The binder covered a surface with two main parts: a greasy, methionine-rich helix at the target's N-terminus, and a more charged helix flanked by a short strand and loops. The target was endonuclease YncB, a thermonuclease family protein from Pseudomonadota, and the binder was a 63-residue minibinder with two helices. The structures and binding changes here came from a model's predictions for each variant, and none was measured.

Target sequence: MRFVVYCMMFVGMVLAWSNLGATEAIPRFSICGDERRVNCVVDGDTFWMDGVKIRIADIDAPEIHPARCAGEQDLGDAATLRLQDLLNDGPFELRAIDRDEDQYGRKLRLIERGDQSIGEELVKEGVARRWEGRRRPWC

Starting binder: LIELIITQYRLFIRVARELREDYRREGLSPELRIELIIFRIFYRIFKIQARIIIRREIRRRRA

This is the structural model for those sequences.
């Protein structure tokens, strides 16, 4: 019986609940609301930086505006918060790709911190998928 | 905090795979039946907690 694993699952849930409402410094990037968008995260693959809407070109994240099912909503919300955390963790660089913009006018960029790809980190964590030329369903 | 939630999701997924593998290998023993009940309860509670925490965090960070 996996007693230790069940204990870890329980402790993890208690710790998550205990950390609710922890105070943080004012970050550069917020979550996008109703106000003018300058530096904010839209979802797990899209954010605004200095008034420019950027799509992270190498990944696809669940849609949350709107989501197509509860699972897509939940995973997409997690991806959104993780992207915000990663962007706020320190400086990063935008790297252009072959195509500068998509059909919606979003700048297509890879987001890198040294030799780390922020897009790949989201894929590694399971909240995004590598972009393969088309959107795969999350439901 | 969000990393902890994601780590917990990964842990639940791993345990689900292990339970399916035990079922395939040994069938439905009384011990496995108990583990499946425990797992289902913990996972349901965790999903509710995760949704509450994530939605509260999004609202907090938006303002």

Each design was made from the best binder so far, the incumbent, and compared with it. Edits always refer to the binder.

The first design, R60M with R61K and R62S, was predicted to be deleterious. Binder R60 and R61 had formed salt bridges with target E24 and D85, respectively, while R62 hydrogen-bonded to the backbone of target C32. The variant could not be placed reliably, so a weakened polar anchor was only an inference.

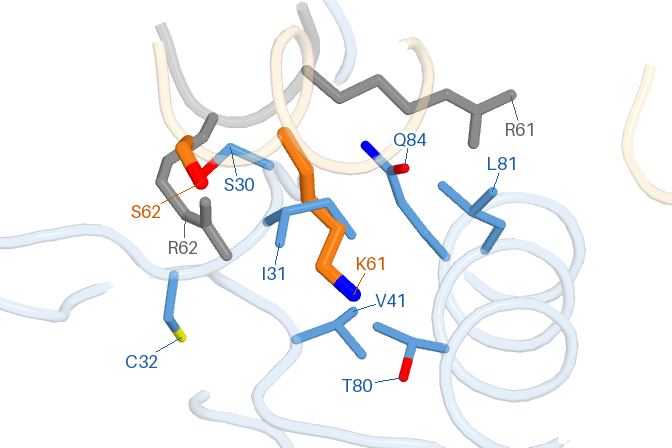
R61K and R62S overlaid on the earlier pose near target I31, C32 and Q84, with old side chains gray, new ones orange and target residues blue. The close-ups each come from a single predicted structure, whose polar contacts are dashed; the text counts only contacts that most of the models share.

Computed binding went down with R10I and R61L. Binder R10 had hydrogen-bonded to the backbone of target K124 and E125, and binder R61 to target Q84. Aliphatic side chains cannot make those bonds, though no dependable pose emerged and neither edit could be singled out.

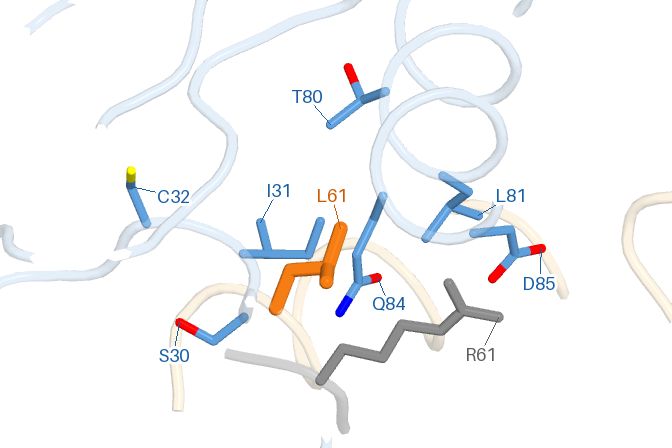
R61L overlaid on the earlier pose beside target I31, Q84 and D85.

F39Y with R61Y was disfavored by the calculation. Binder F39 had no consistent partner, so suspicion fell on position 61, where tyrosine could not replace the salt bridge to target D85. The new contacts were uncertain.

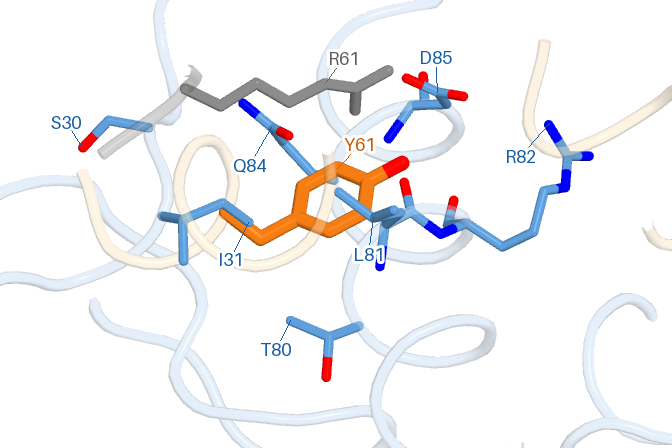
R61Y superimposed on the earlier pose near target L81, Q84 and D85.

F42Y and Q49I together were predicted to be neutral and were not kept. Binder Y42 lost the phenylalanine's packing against target Y6 and M9, while I49 held on to target W17 but gave up M13. New contacts, including binder V15 against target Y6, may have compensated.

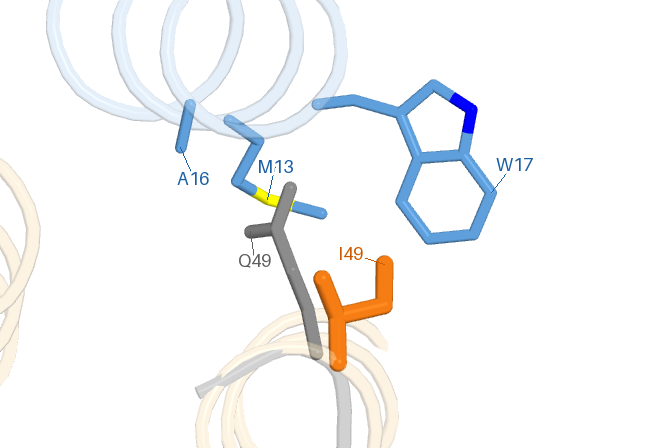
Q49I with target M13, A16 and W17.

D22E with L28P left computed binding about level, so the incumbent stayed. The longer acid preserved the salt bridge to target R2, and binder loop position 28 had no lasting contact as either leucine or proline.

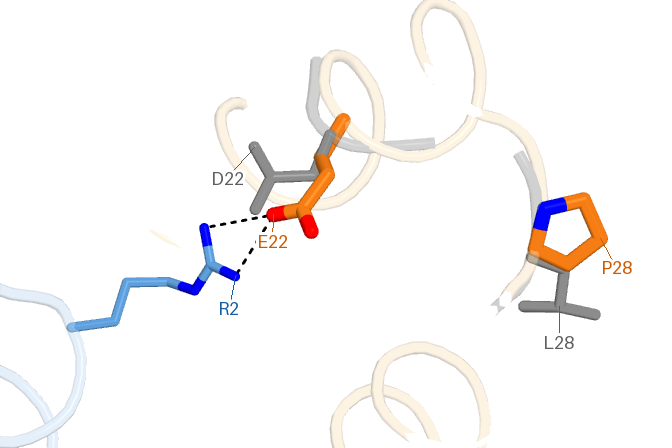
D22E and L28P, shown with target R2.

The calculation disfavored R56K, E57T and R62N. Binder R56 had only grazed target L20, but E57 had rested against target L81, and R62 had bonded to the target's C32 backbone. Shorter side chains might have lacked the reach, although the modelled pose was too uncertain to tell.

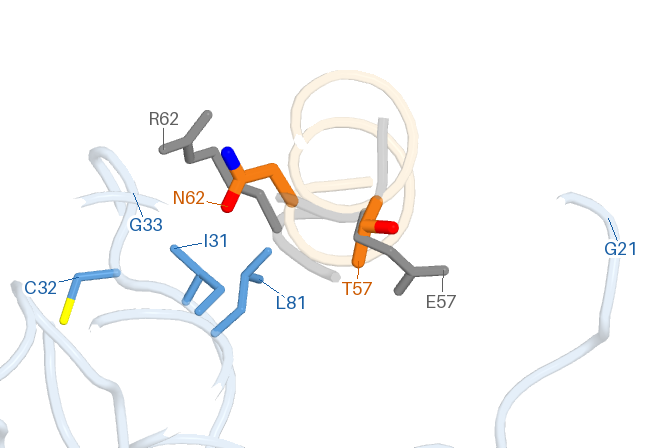
R62N and E57T near target C32, G33 and L81.

I2L plus E3Q was predicted to be deleterious. Binder I2 had nestled against target L81 and R82, with E3 forming a salt bridge to that same arginine. Altered branching or the missing charge could have mattered, and there was no trustworthy pose to distinguish them.

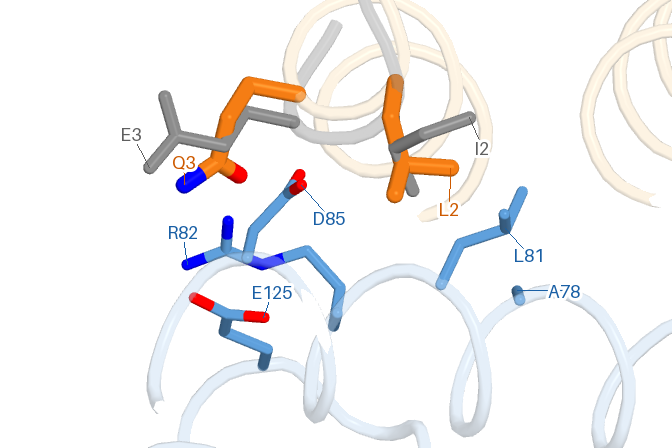
I2L and E3Q beside target L81, R82 and E125.

With L4V and R51S, computed binding fell. Binder L4 had packed against target L15 and A16, and binder R51 had paired with target D74. The placement became unreliable, perhaps because the design trimmed a hydrophobic contact and removed a charge pair at once.

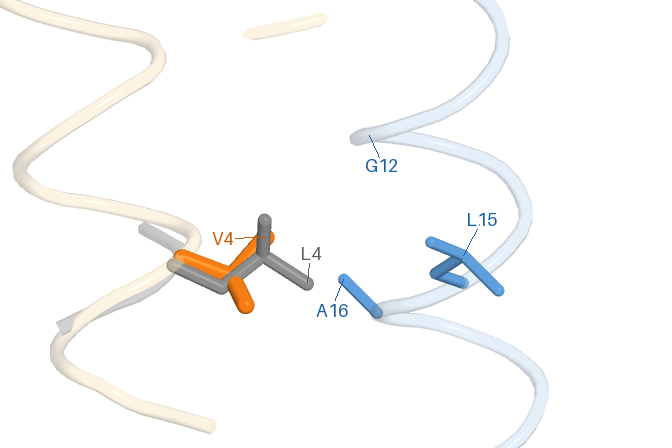
L4V with target G12, L15 and A16.

Q8F, E57W and R62I were disfavored as a set by the calculation. Binder Q8 had sat against target G12 and hydrogen-bonded to the M9 backbone. Its replacement and that of binder R62 removed hydrogen-bond donors, while tryptophan added bulk where the binder had met target L81. Without a credible pose, the cause remained open.

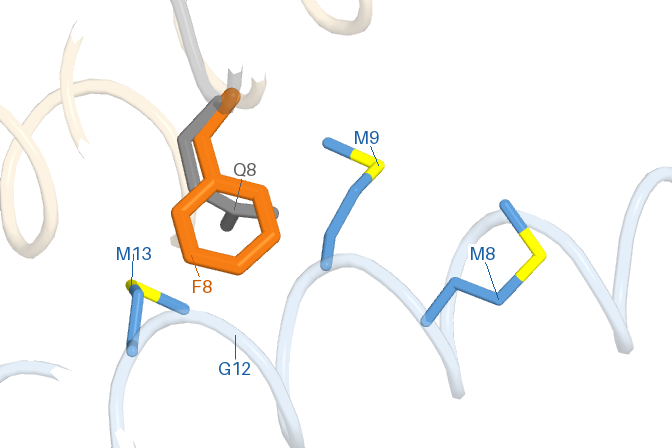
Q8F overlaid on the earlier pose near target M8, M9, G12 and M13.

L19E, I53A and R62I came out neutral in the prediction and were dropped. Binder position 19 stayed marginal, and A53 lost the packing against target A16 and L20. Binder I62 traded its predecessor's hydrogen bond for contact with target I31. That contact and a new salt bridge from binder R55 to target D77 may have balanced the losses.

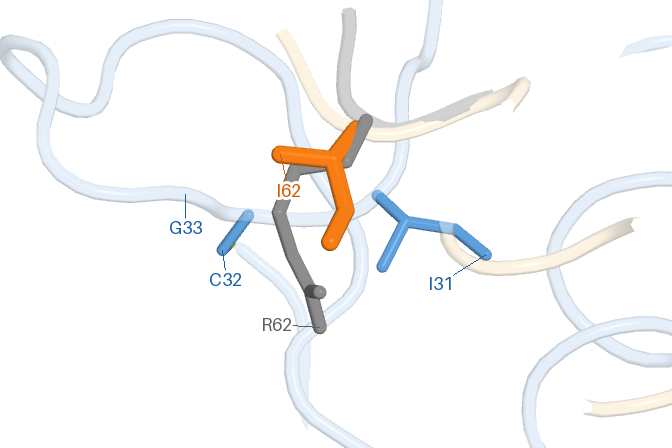
R62I beside target I31, C32 and G33.

Computed binding went down for I2N, I6W and E35P. The binder's isoleucines had covered target L81, R82 and V127, and its E35 had paired with target R2. No reliable complex resulted. Polarity at position 2, crowding at 6 and a helix-straining proline at 35 were all plausible causes.

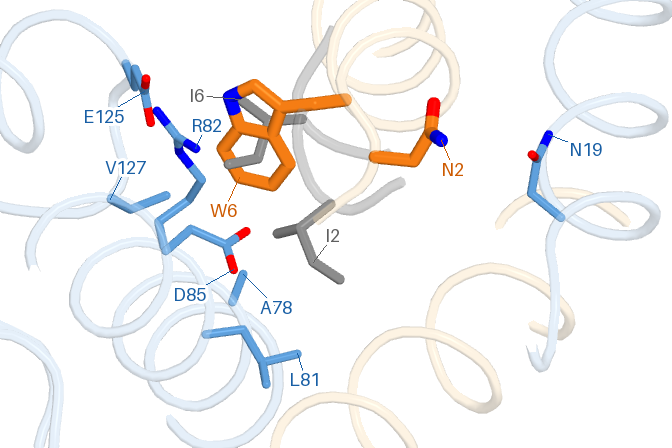
I6W and I2N set onto the earlier pose near target L81, R82 and V127.

F46I with R51L was predicted to be deleterious. Binder F46 had lain against target M13, the sort of aromatic and sulfur pairing that often packs well, and leucine could not keep the salt bridge to target D74. Either might explain the result, but the variant's position was unresolved.

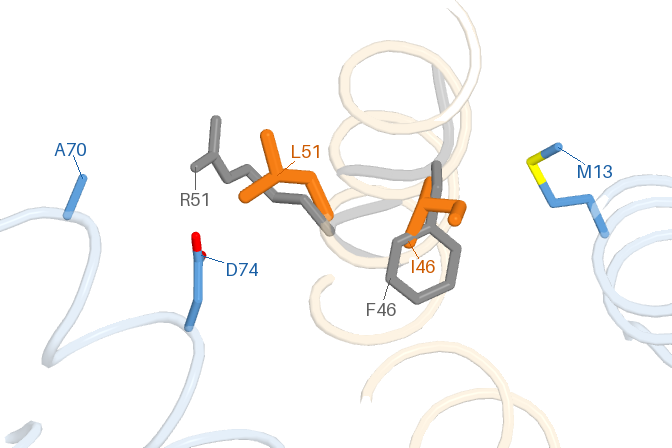
F46I and R51L overlaid on the earlier pose with target M13, A70 and D74.

L1Q with K47I was predicted to be beneficial and became the incumbent. Binder L1 had packed against target A16 and N19, whereas Q1 merely brushed N19. Binder position 47 went from no regular contact to a glancing one with target D74. Other interactions disappeared, including the salt bridge to target E24, so the contacts did not explain the gain.

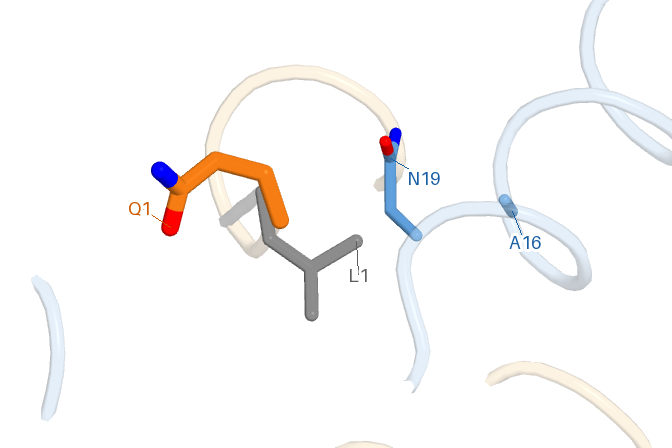
L1Q with target A16 and N19.

Computed binding went up with E3R, E18Q and A63K, and all were carried forward. Binder R3 still packed against target R82 despite their like charges, but now formed a salt bridge with target E125. Binder K63 kept the backbone hydrogen bond to target I31, added one to D34 and leaned against S30. These gains presumably outweighed binder Q18 losing touch with target R2.

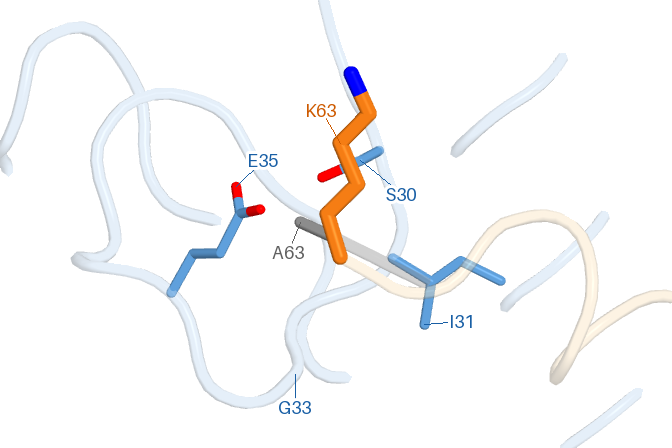
A63K near target S30, I31, G33 and E35.

The calculation favored Q8Y with R10I, making this the incumbent. Binder Q8 had by then been touching target V11, whereas Y8 lay against target M9 and G12, where glycine's lack of a side chain plausibly left room for a ring. Binder I10 exchanged the arginine's hydrogen bonds for packing against target G126. The pose also shifted, bringing binder Y9 onto target D74. Both R10I and an aromatic at position 8 had appeared in disfavored designs, so the accompanying edits probably mattered.

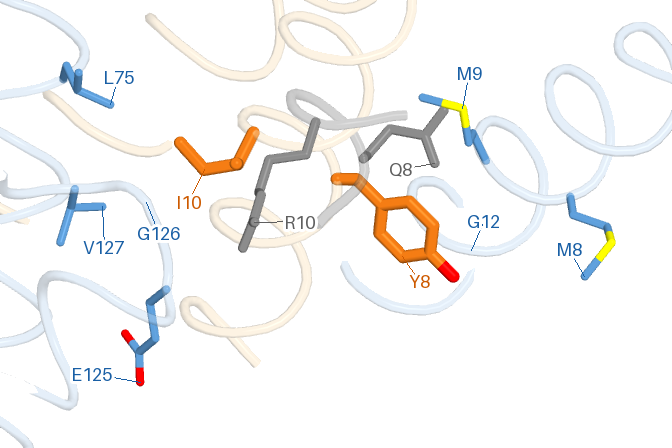
Q8Y and R10I with target M9, G12, E125 and G126.

E35Q with I54E was predicted to be strongly deleterious. Binder E35 had formed a salt bridge with target R2, and binder I54 had packed against target D77. The model found no convincing pose. A likely reading was that the design removed an attraction at one end while setting acid against acid at the other.

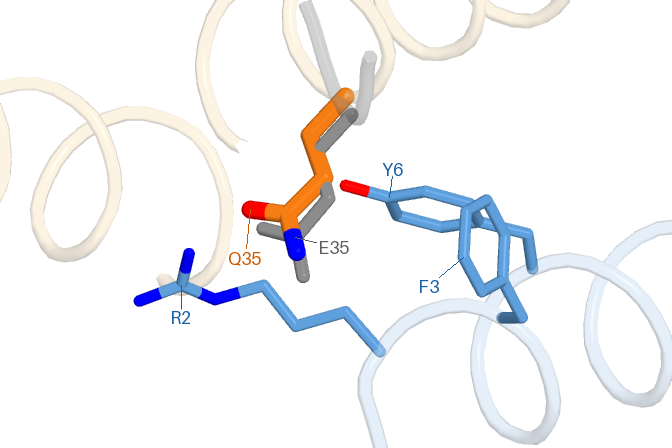
E35Q overlaid on the earlier pose near target R2, F3 and Y6.

I2E and Y8R sent computed binding down. Binder E2 lost the isoleucine's contact with target L81, and R8 sat at target M13 and A16 instead of M9 and G12. In the shifted pose, binder R3 left target E125 for D85 and D89. The new salt bridges apparently did not repay the lost packing.

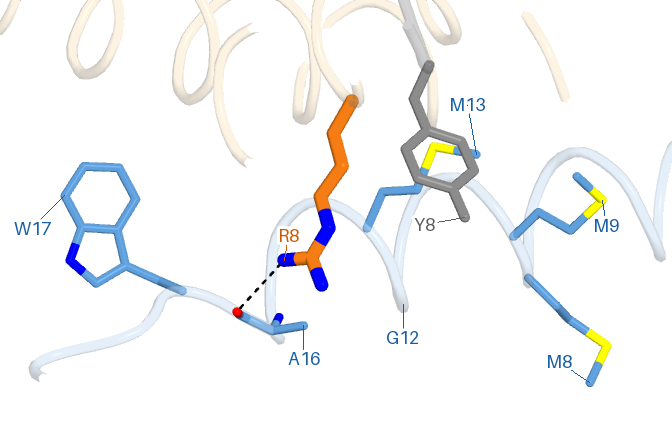
Y8R with target M9, G12, M13 and A16.

L11M with F39H was favored by the calculation, and both edits were kept. The binder's longer, flexible M11 retained target M9 and also reached V5, while binder H39 packed against target Y6, which phenylalanine had only skimmed. Better coverage of the target's N-terminal helix may have helped, though contacts changed elsewhere too and neither edit was tested alone.

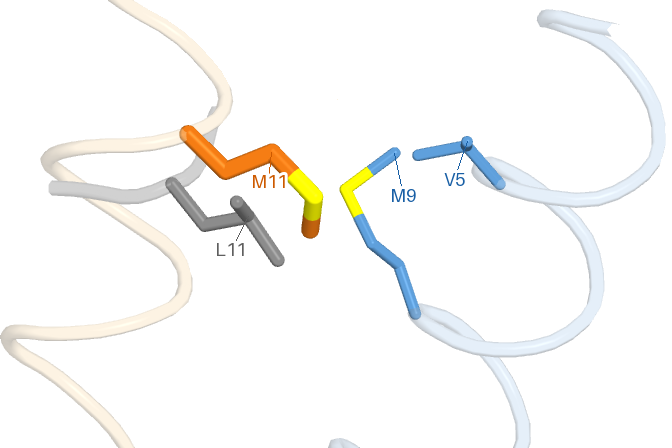
L11M beside target V5 and M9.

That design was the best overall, with predicted binding far better than at the start. It carried L1Q, E3R, Q8Y, R10I, L11M, E18Q, F39H, K47I and A63K.

Final binder: QIRLIITYYIMFIRVARQLREDYRREGLSPELRIELIIHRIFYRIFIIQARIIIRREIRRRRK

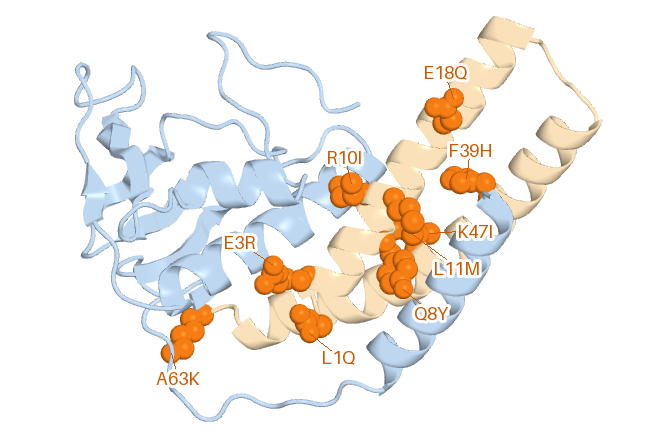
The whole final complex, with the target pale blue, the binder pale orange and side chains that differ from the start as orange spheres.

Against this target, the predictions favored hydrophobic and ring-bearing side chains along its N-terminal helix: binder Y8 over target G12, M11 and F12 at target M9, H39 and F42 at target Y6, and F46 at target M13. On the more charged helix and nearby loops, they favored aliphatic packing from binder I2, I6, I10, I54 and I58, around target D77, L81, R82, G126 and V127.

Around that packing, the favored designs matched charges. Binder D22 and E35 met target R2, with glutamate also tolerated at 22, and binder R3, R51 and R61 met target E125, D74 and D85, respectively. The binder's tail paired backbone to backbone with the target around I31.

The calculation disfavored designs that replaced binder R51 or R61, removed the acid at 35, made position 2 polar or put an acid at 54. Since every design combined edits, these preferences were firmer for the combinations than for any single residue.